The target is a DUF1697 domain-containing protein from Kordiimonadales.

Target sequence: MTVWIALFRGINVGGNNIVPMKELRTLLEGIGFSGVQTYIQSGNAVFSSSETSAEKIRTLILKSVEEKFGFTTKIMMLQRDELEAAVSANPFPEGEADPKMLHLFFLGARPENTDLAVFDQWKKDSESIALIGDVFYLHAREGIGRSKTAERAERLLAVSATARNWRSSCKILELAQSV

Starting minibinder sequence: MLEDMTEDEFDAFVLALMRAAGELMRETGSDADYEAIMDAVIGEDPELHARFDRAMEREARRRGRRRR

A model of the two together, with the target as the first chain:
Amino acid sequence: MTVWIALFRGINVGGNNIVPMKELRTLLEGIGFSGVQTYIQSGNAVFSSSETSAEKIRTLILKSVEEKFGFTTKIMMLQRDELEAAVSANPFPEGEADPKMLHLFFLGARPENTDLAVFDQWKKDSESIALIGDVFYLHAREGIGRSKTAERAERLLAVSATARNWRSSCKILELAQSV
Amino acid sequence: MLEDMTEDEFDAFVLALMRAAGELMRETGSDADYEAIMDAVIGEDPELHARFDRAMEREARRRGRRRR
């Protein structure tokens, strides 16, 4: 059995992509996943399965969501160990004291361009960034609100991304460890 | 504040929040601001999680009726 984490992007926004978390949990159980738990309405699901292919799991979930709710969304798949490694590798431990100011961007693929100097024209002096594995870290000491760095991350890294702050990342890991 | 809202007021608040979050995602091209809003409003409060879910269930049912 593998413990999986599905990070949704684009559900429960804009009034068109409504997914009640109880219905999402029921959907995931109906696919055959065990130990299903969710955290907040942005869609952070943890569960176990004997399936080892992230792509197969993502495809099953996307198909089921489209059938039940009538829209297409994006999902970033992680194994528990991958999220644990991302949390452990945090290059900005000073940001843990104010966890809403520290964000992890979970990337859908390995970025081909890892030169972070491309962020120089957008990044504030108050912001610190790092790319470790498939995770882009942003510590925004003045807050994430309308950060040009956050807005440009997908385009400059040329990969899809979904963001979670440090508090959410740690809570999701806690749930995955309880599965 | 949220605790003092009627069911209809809370449902309207949830929809307004979802619309505002959607506008931010569209304008910025990133879900970072949306995630910050959701964490700030709901956080780790299980009762608020459940109340949001019930509001979303009600809205999903309303949309089912409108589509028929």

All structures and binding effects here are model predictions, so experiments might show something different.

## Trial 1: D31L and R63D

The binder's loop residue Asp31 touches target Arg9, hydrogen-bonds to Thr162 and the Ala163 backbone, and pairs with Arg164. Binder Arg63, in helix 3, bonds to the target's Gly15 backbone and rests on Ile18.

The pair is flagged as probably binding far more loosely than the start, which remains the running best. Leu31 keeps only the Arg9 contact, and Asp63 has no steady partner. Lost polar bonds at either site could explain the drop.

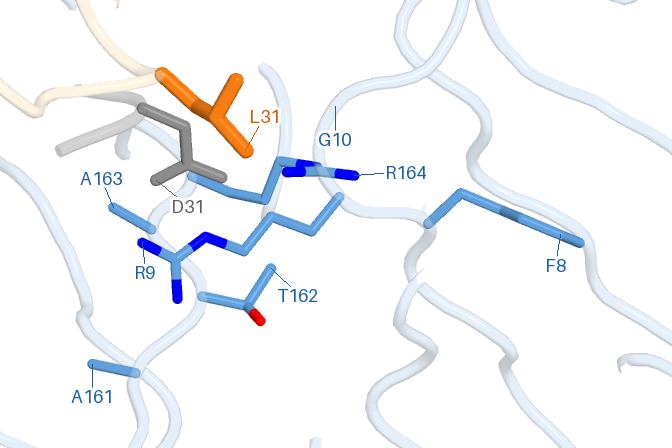
D31L near target Arg9, Thr162 and Arg164, with the old side chain gray, the new one orange and target residues blue. Throughout, dashed lines are the polar contacts of just the one model drawn; the description keeps to bonds found in a majority of the models.

## Trial 2: E35H and H49Q

Binder Glu35, in helix 2, hydrogen-bonds to target Ser42 and forms a salt bridge with Arg164. Binder His49, in helix 3, touches target Tyr39 and Ile40 and bonds through its backbone to Gln41.

Against the running best, the pair likely wins on predicted binding and is carried forward. His35 packs against and hydrogen-bonds to both Ser42 and Arg164, while Gln49 gives up the Tyr39 contact. A polar ring may more than replace the salt bridge, though neither mutation is tested alone.

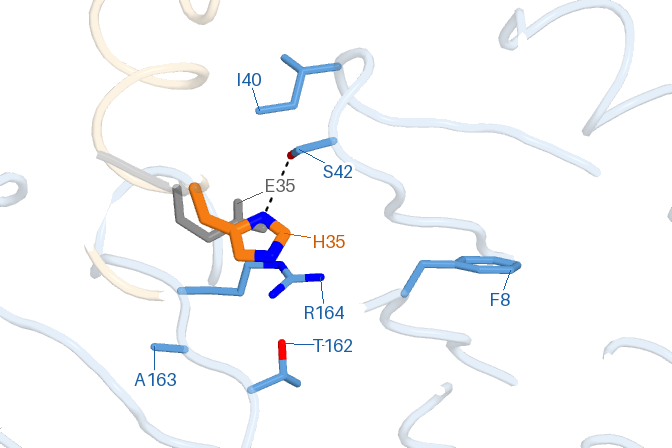
E35H beside target Ser42 and Arg164.

## Trial 3: S30Y and Y34M

Binder Ser30, in the loop, grazes target Arg9, Phe105, Ala150 and Glu151. Binder Tyr34, in helix 2, bonds to the target backbone at Ile11 and Asn12 and touches Val13 and Ser42.

These mutations are predicted to weaken binding greatly and are dropped. Tyr30 finds a hydrophobic target patch around Phe105 and Ile144, but Met34 retains only Val13. Losing the hydroxyl of Tyr34 may cost more than the new packing offers, or the added ring may disturb the loop.

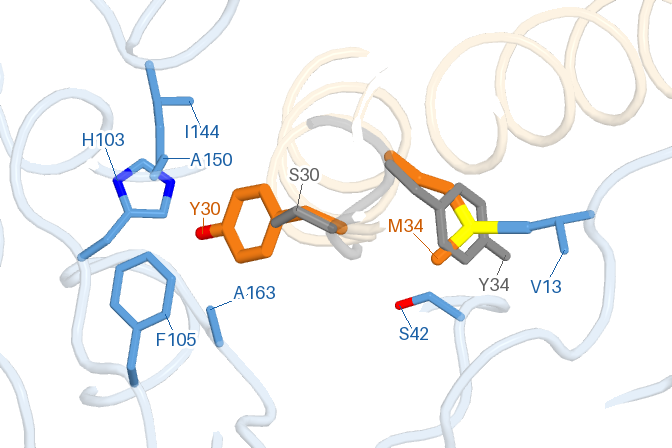
Y34M and S30Y among target Val13, Ser42, Phe105 and Ile144.

## Trial 4: M18Q, A36D and E57M

Binder Met18, in helix 1, touches target Asn12 and Ile18 and shares a backbone bond with Gly14. Binder Ala36, in helix 2, brushes target His103, Ile144 and Asn165, while binder Glu57, in helix 3, lies against target Pro20.

The predicted effect on binding is favorable, and all three join the running best. Gln18 adds a bond to the Asn12 backbone, Asp36 bonds to His103 and Asn165, and Met57 extends to target Lys22. The added hydrogen bonds plausibly help, although the credit cannot be divided.

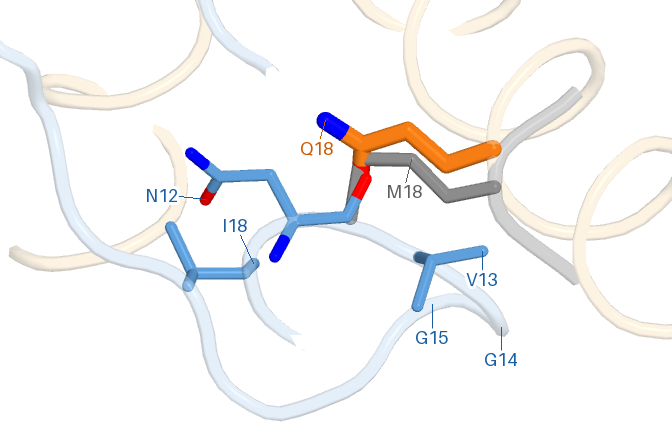
M18Q beside target Asn12, Gly14 and Ile18.

## Trial 5: D31E and E44A

Binder Asp31 contacts target Arg9, Thr162 and Ala163. Binder Glu44, in the loop after helix 2, forms a salt bridge with target Arg167.

With the running best as reference, modelled binding comes out worse, and neither mutation is kept. Glu31 turns toward target Arg9 and Gly10, leaving Thr162 and Ala163, and Ala44 merely touches target Lys171. The longer acid may fit poorly, or the missing charge at 44 may matter.

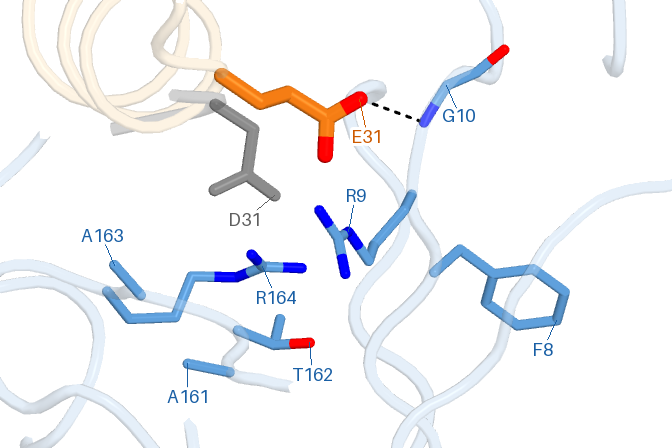
D31E with target Arg9, Gly10, Thr162 and Ala163.

## Trial 6: T28E and D53E

Binder Thr28, in helix 1, grazes target Glu151. Binder Asp53, in helix 3, touches target Pro20 and hydrogen-bonds to Gln41 and the backbone of Met21 and Lys22.

The prediction flags this pair as probably looser than the running best, which stands. Glu28 remains peripheral. Glu53 gains a salt bridge to target Arg25 but loses the Met21 and Gln41 bonds. The shorter aspartate probably better caps the backbone amides exposed at the start of this target helix.

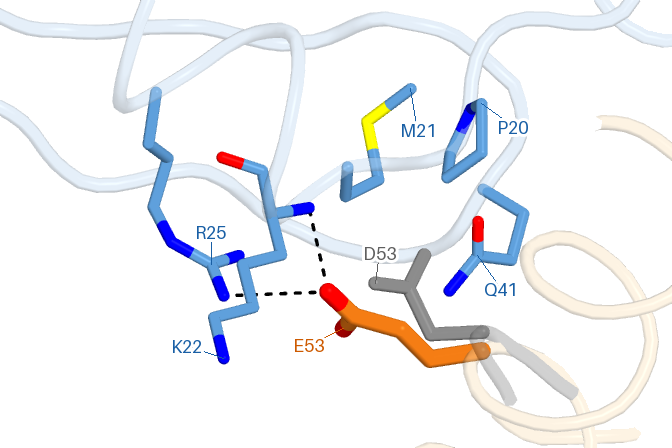
D53E near target Met21, Lys22 and Arg25.

## Trial 7: A32I, E44D and E59S

Binder Ala32, in helix 2, lightly contacts target His103, Ile144 and Ala163. Binder Glu44 pairs with target Arg167, and binder Glu59, in helix 3, rests on target Ile18.

Against the running best, the trio likely loses heavily on predicted binding and is discarded. Ile32 packs against target Phe105, Ile144 and Ala163, Asp44 switches to target Lys171, and Ser59 loses steady contact. Bulk at 32 may shift neighboring Asp31, which stops packing against target Arg9, but the cause is not isolated.

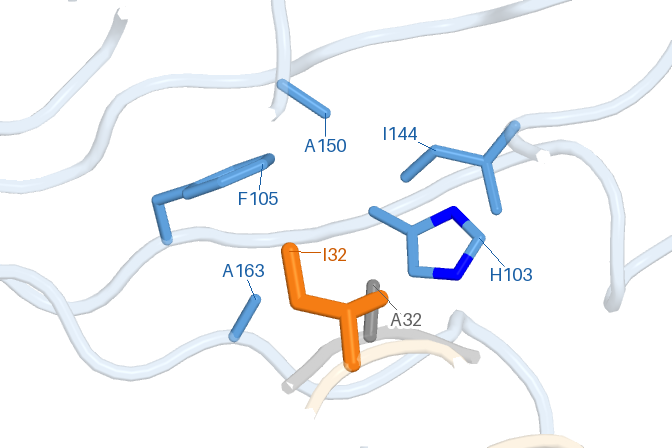
A32I facing target Phe105, Ile144 and Ala163.

## Trial 8: D36E and E44D

Binder Asp36 hydrogen-bonds to target His103 and Asn165, and binder Glu44 pairs with target Arg167.

These mutations are predicted to leave binding about unchanged, so the running best stays. Glu36 preserves both bonds, and Asp44 again pairs with target Lys171. Both sites seem to accept either acid, which points toward A32I or E59S as the problem in trial 7.

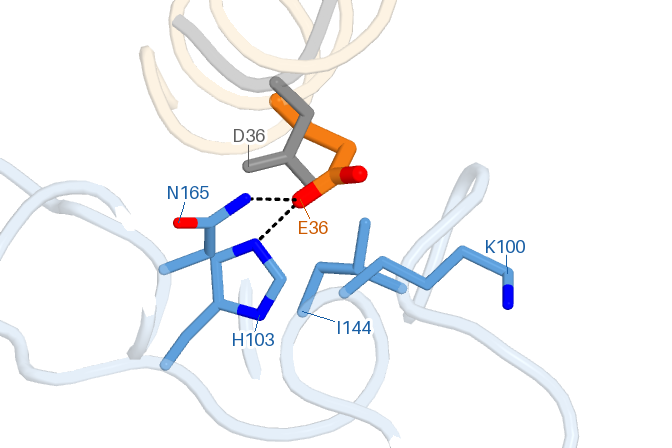
D36E with target Lys100, His103, Ile144 and Asn165.

## Trial 9: D53M and M57F

Binder Asp53 caps the target helix at Met21 and Lys22, while binder Met57 lies against target Pro20 and Lys22.

The computed effect on binding is strongly unfavorable, and both mutations are rejected. The variant cannot be placed reliably on the target, so its contacts offer no explanation. Methionine cannot reproduce the aspartate cap, a plausible cause, though the phenylalanine could also interfere.

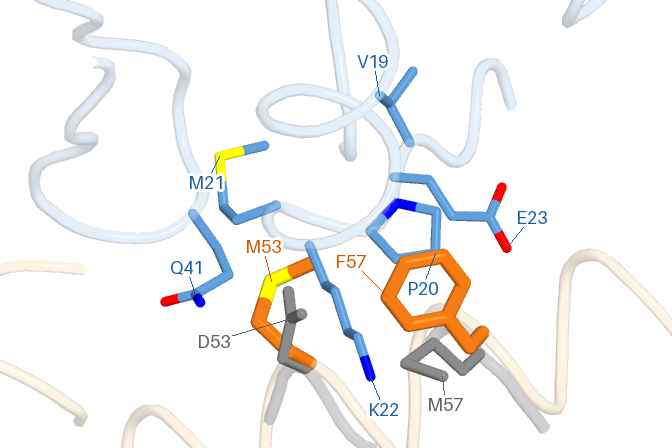
D53M and M57F, laid onto the earlier design's pose, near target Pro20, Met21 and Lys22.

## Trial 10: D31E and R63Y

Binder Asp31 bonds to target Thr162 and Ala163. Binder Arg63 bonds to the target's Gly15 backbone and touches Ile18.

Relative to the running best, predicted binding is far worse, and the pair is dropped. Glu31 again leaves its partners for target Gly10, and Tyr63 keeps Ile18 without the Gly15 bond. Every replacement of Asp31 loses the same bonds, suggesting that its length matters, although each comes with another mutation.

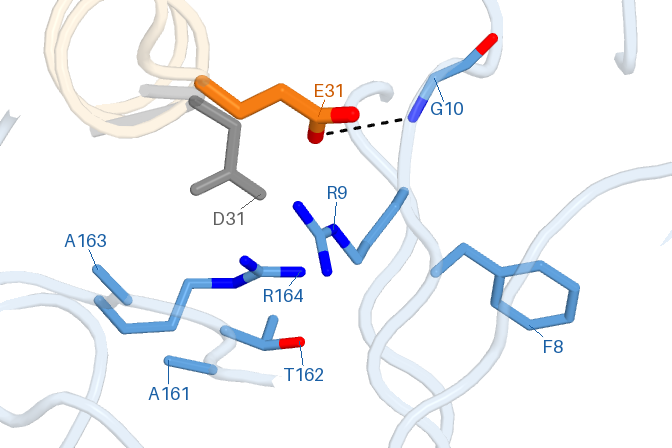
D31E among target Arg9, Gly10, Thr162 and Ala163.

## Trial 11: T28Y and A32E

Binder Thr28 only skims target Glu151, as binder Ala32 does target His103, Ile144 and Ala163.

The pair is flagged as probably far looser in modelled binding and is not kept. Neither new side chain makes a firm contact, and binder Asp31 loses its hold on target Thr162. As with isoleucine, a larger residue at 32 may unsettle the adjacent loop.

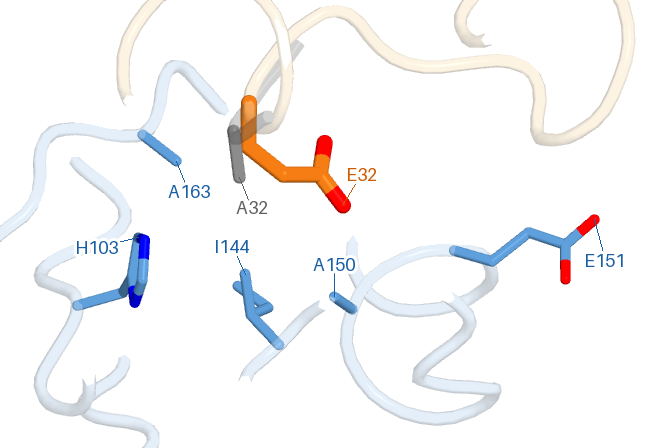
A32E near target Ile144, Ala150, Glu151 and Ala163.

## Trial 12: R19M and H35F

Binder Arg19, in helix 1, brushes target Gly14 and Gly15. Binder His35 packs against and hydrogen-bonds to target Ser42 and Arg164.

Against the running best, these mutations likely lose on predicted binding and are set aside. Met19 settles against Gly14, while Phe35 keeps the packing but neither hydrogen bond. This suggests that position 35 needs polar atoms, which a plain aromatic ring lacks.

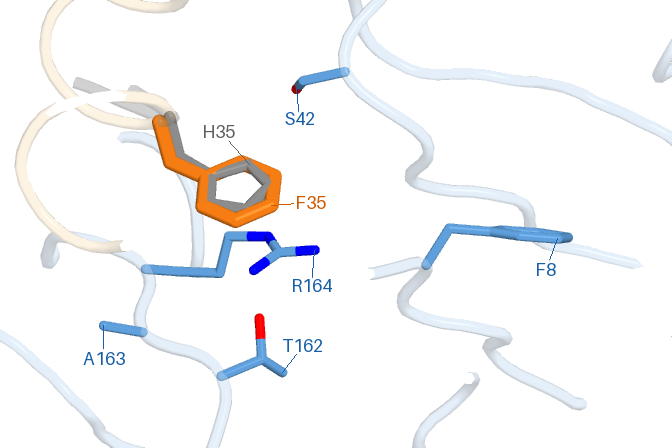
H35F beside target Ser42 and Arg164.

## Trial 13: D39E, M56N and R63N

Binder Asp39, in helix 2, bonds to target Tyr39, Arg167 and Ser168. In helix 3, binder Met56 touches target Asn12, Pro20 and Gln41, and binder Arg63 holds target Gly15 and Ile18.

The trio is predicted to weaken binding, leaving the running best in place. Glu39 retains the Arg167 salt bridge but trades target Tyr39 for Asn165. Asn56 touches Ile18 and Pro20, and Asn63 hardly reaches Gly15. Lost reach at 63 or a polar group against hydrophobic surface at 56 could be responsible.

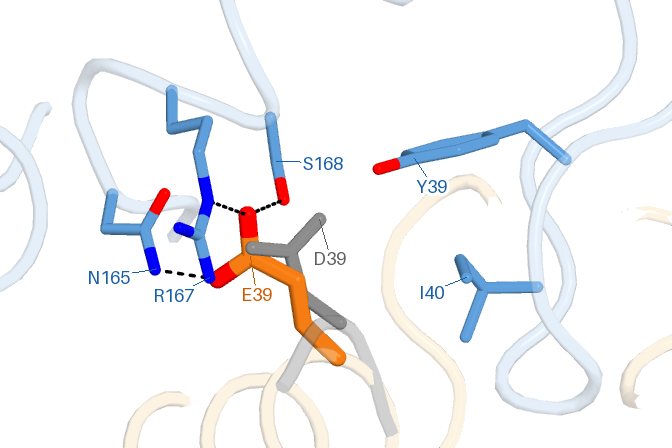
D39E with target Tyr39, Asn165, Arg167 and Ser168.

## Trial 14: S30T and Q49D

Binder Ser30 grazes target Arg9, Phe105 and Ala150. Binder Gln49 touches target Ile40 and bonds through its backbone to Gln41.

With the running best as reference, modelled binding comes out better, and both mutations are adopted. Thr30 packs against Ala150, while Asp49 leaves Ile40 and adds a side-chain bond to Gln41. The extra methyl group, the extra bond or both may account for the gain.

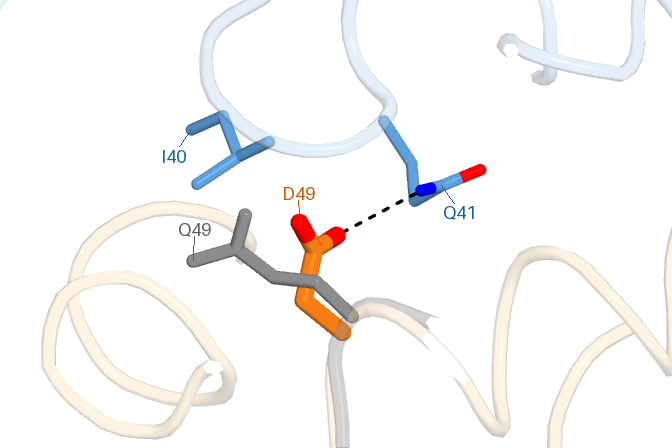
Q49D beside target Ile40 and Gln41.

## Trial 15: G22L, E44D and D49E

Binder Gly22, in helix 1, skims target Val13 and Gly14. Binder Glu44 now pairs with target Lys171, and binder Asp49 bonds to target Gln41.

The prediction flags the trio as probably looser than the running best, which stands. Leu22 packs against Val13 and Gly14, Asp44 pairs with target Arg167, and the Glu49 side chain bonds to the target's Ile40 backbone instead of Gln41. That exchange may hurt, or the leucine may displace binder Met25 and Gly29, which lose target Arg9.

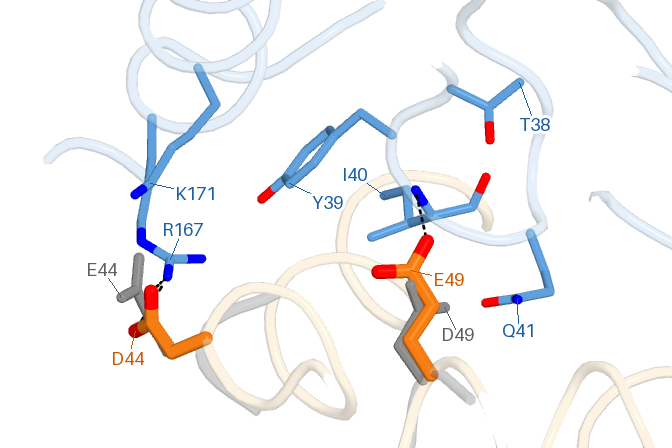
D49E and E44D near target Ile40, Gln41, Arg167 and Lys171.

## The resulting design

The overall best is the trial 14 design, predicted to bind far better than the start. It carries M18Q, S30T, E35H, A36D, H49D (by way of glutamine) and E57M.

Final sequence: MLEDMTEDEFDAFVLALQRAAGELMRETGTDADYHDIMDAVIGEDPELDARFDRAMMREARRRGRRRR

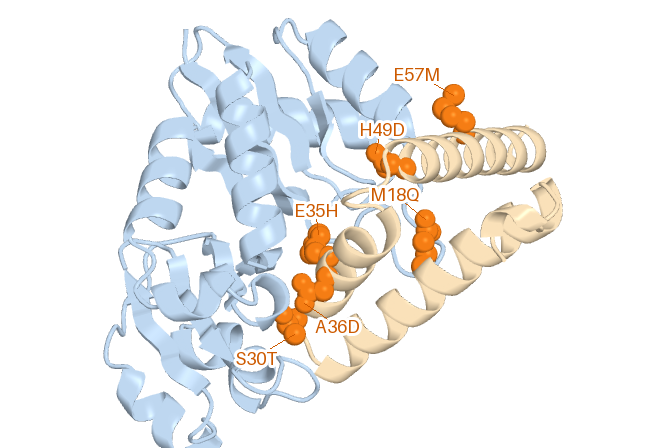
The final complex, with the target pale blue, the binder pale orange and side chains that differ from the start as orange spheres.

## What the target wants

The predictions favor polar side chains of well-matched length, often bonded to exposed target backbone. Because mutations come in groups, each preference is an inference. The main binder anchors appear to be Asp31 at target Thr162 and Ala163, Tyr34 at target Ile11 and Asn12, Asp53 at target Met21 and Lys22, and Arg63 at target Gly15.

Around these, the favored binder has hydrogen-bonding Gln18, His35 and Asp49, a compact Thr30, Asp39 facing target Arg167, and methionines at 56 and 57 over target Pro20. Either acid seems acceptable at 36 and 44.

The predictions argue against lengthening the aspartates at 31, 49 and 53, replacing hydrogen-bonding side chains with hydrophobic ones, shortening Arg63 or enlarging Ala32. Variants that add bulky packing at 22, 30 or 32 all fare worse despite their new contacts.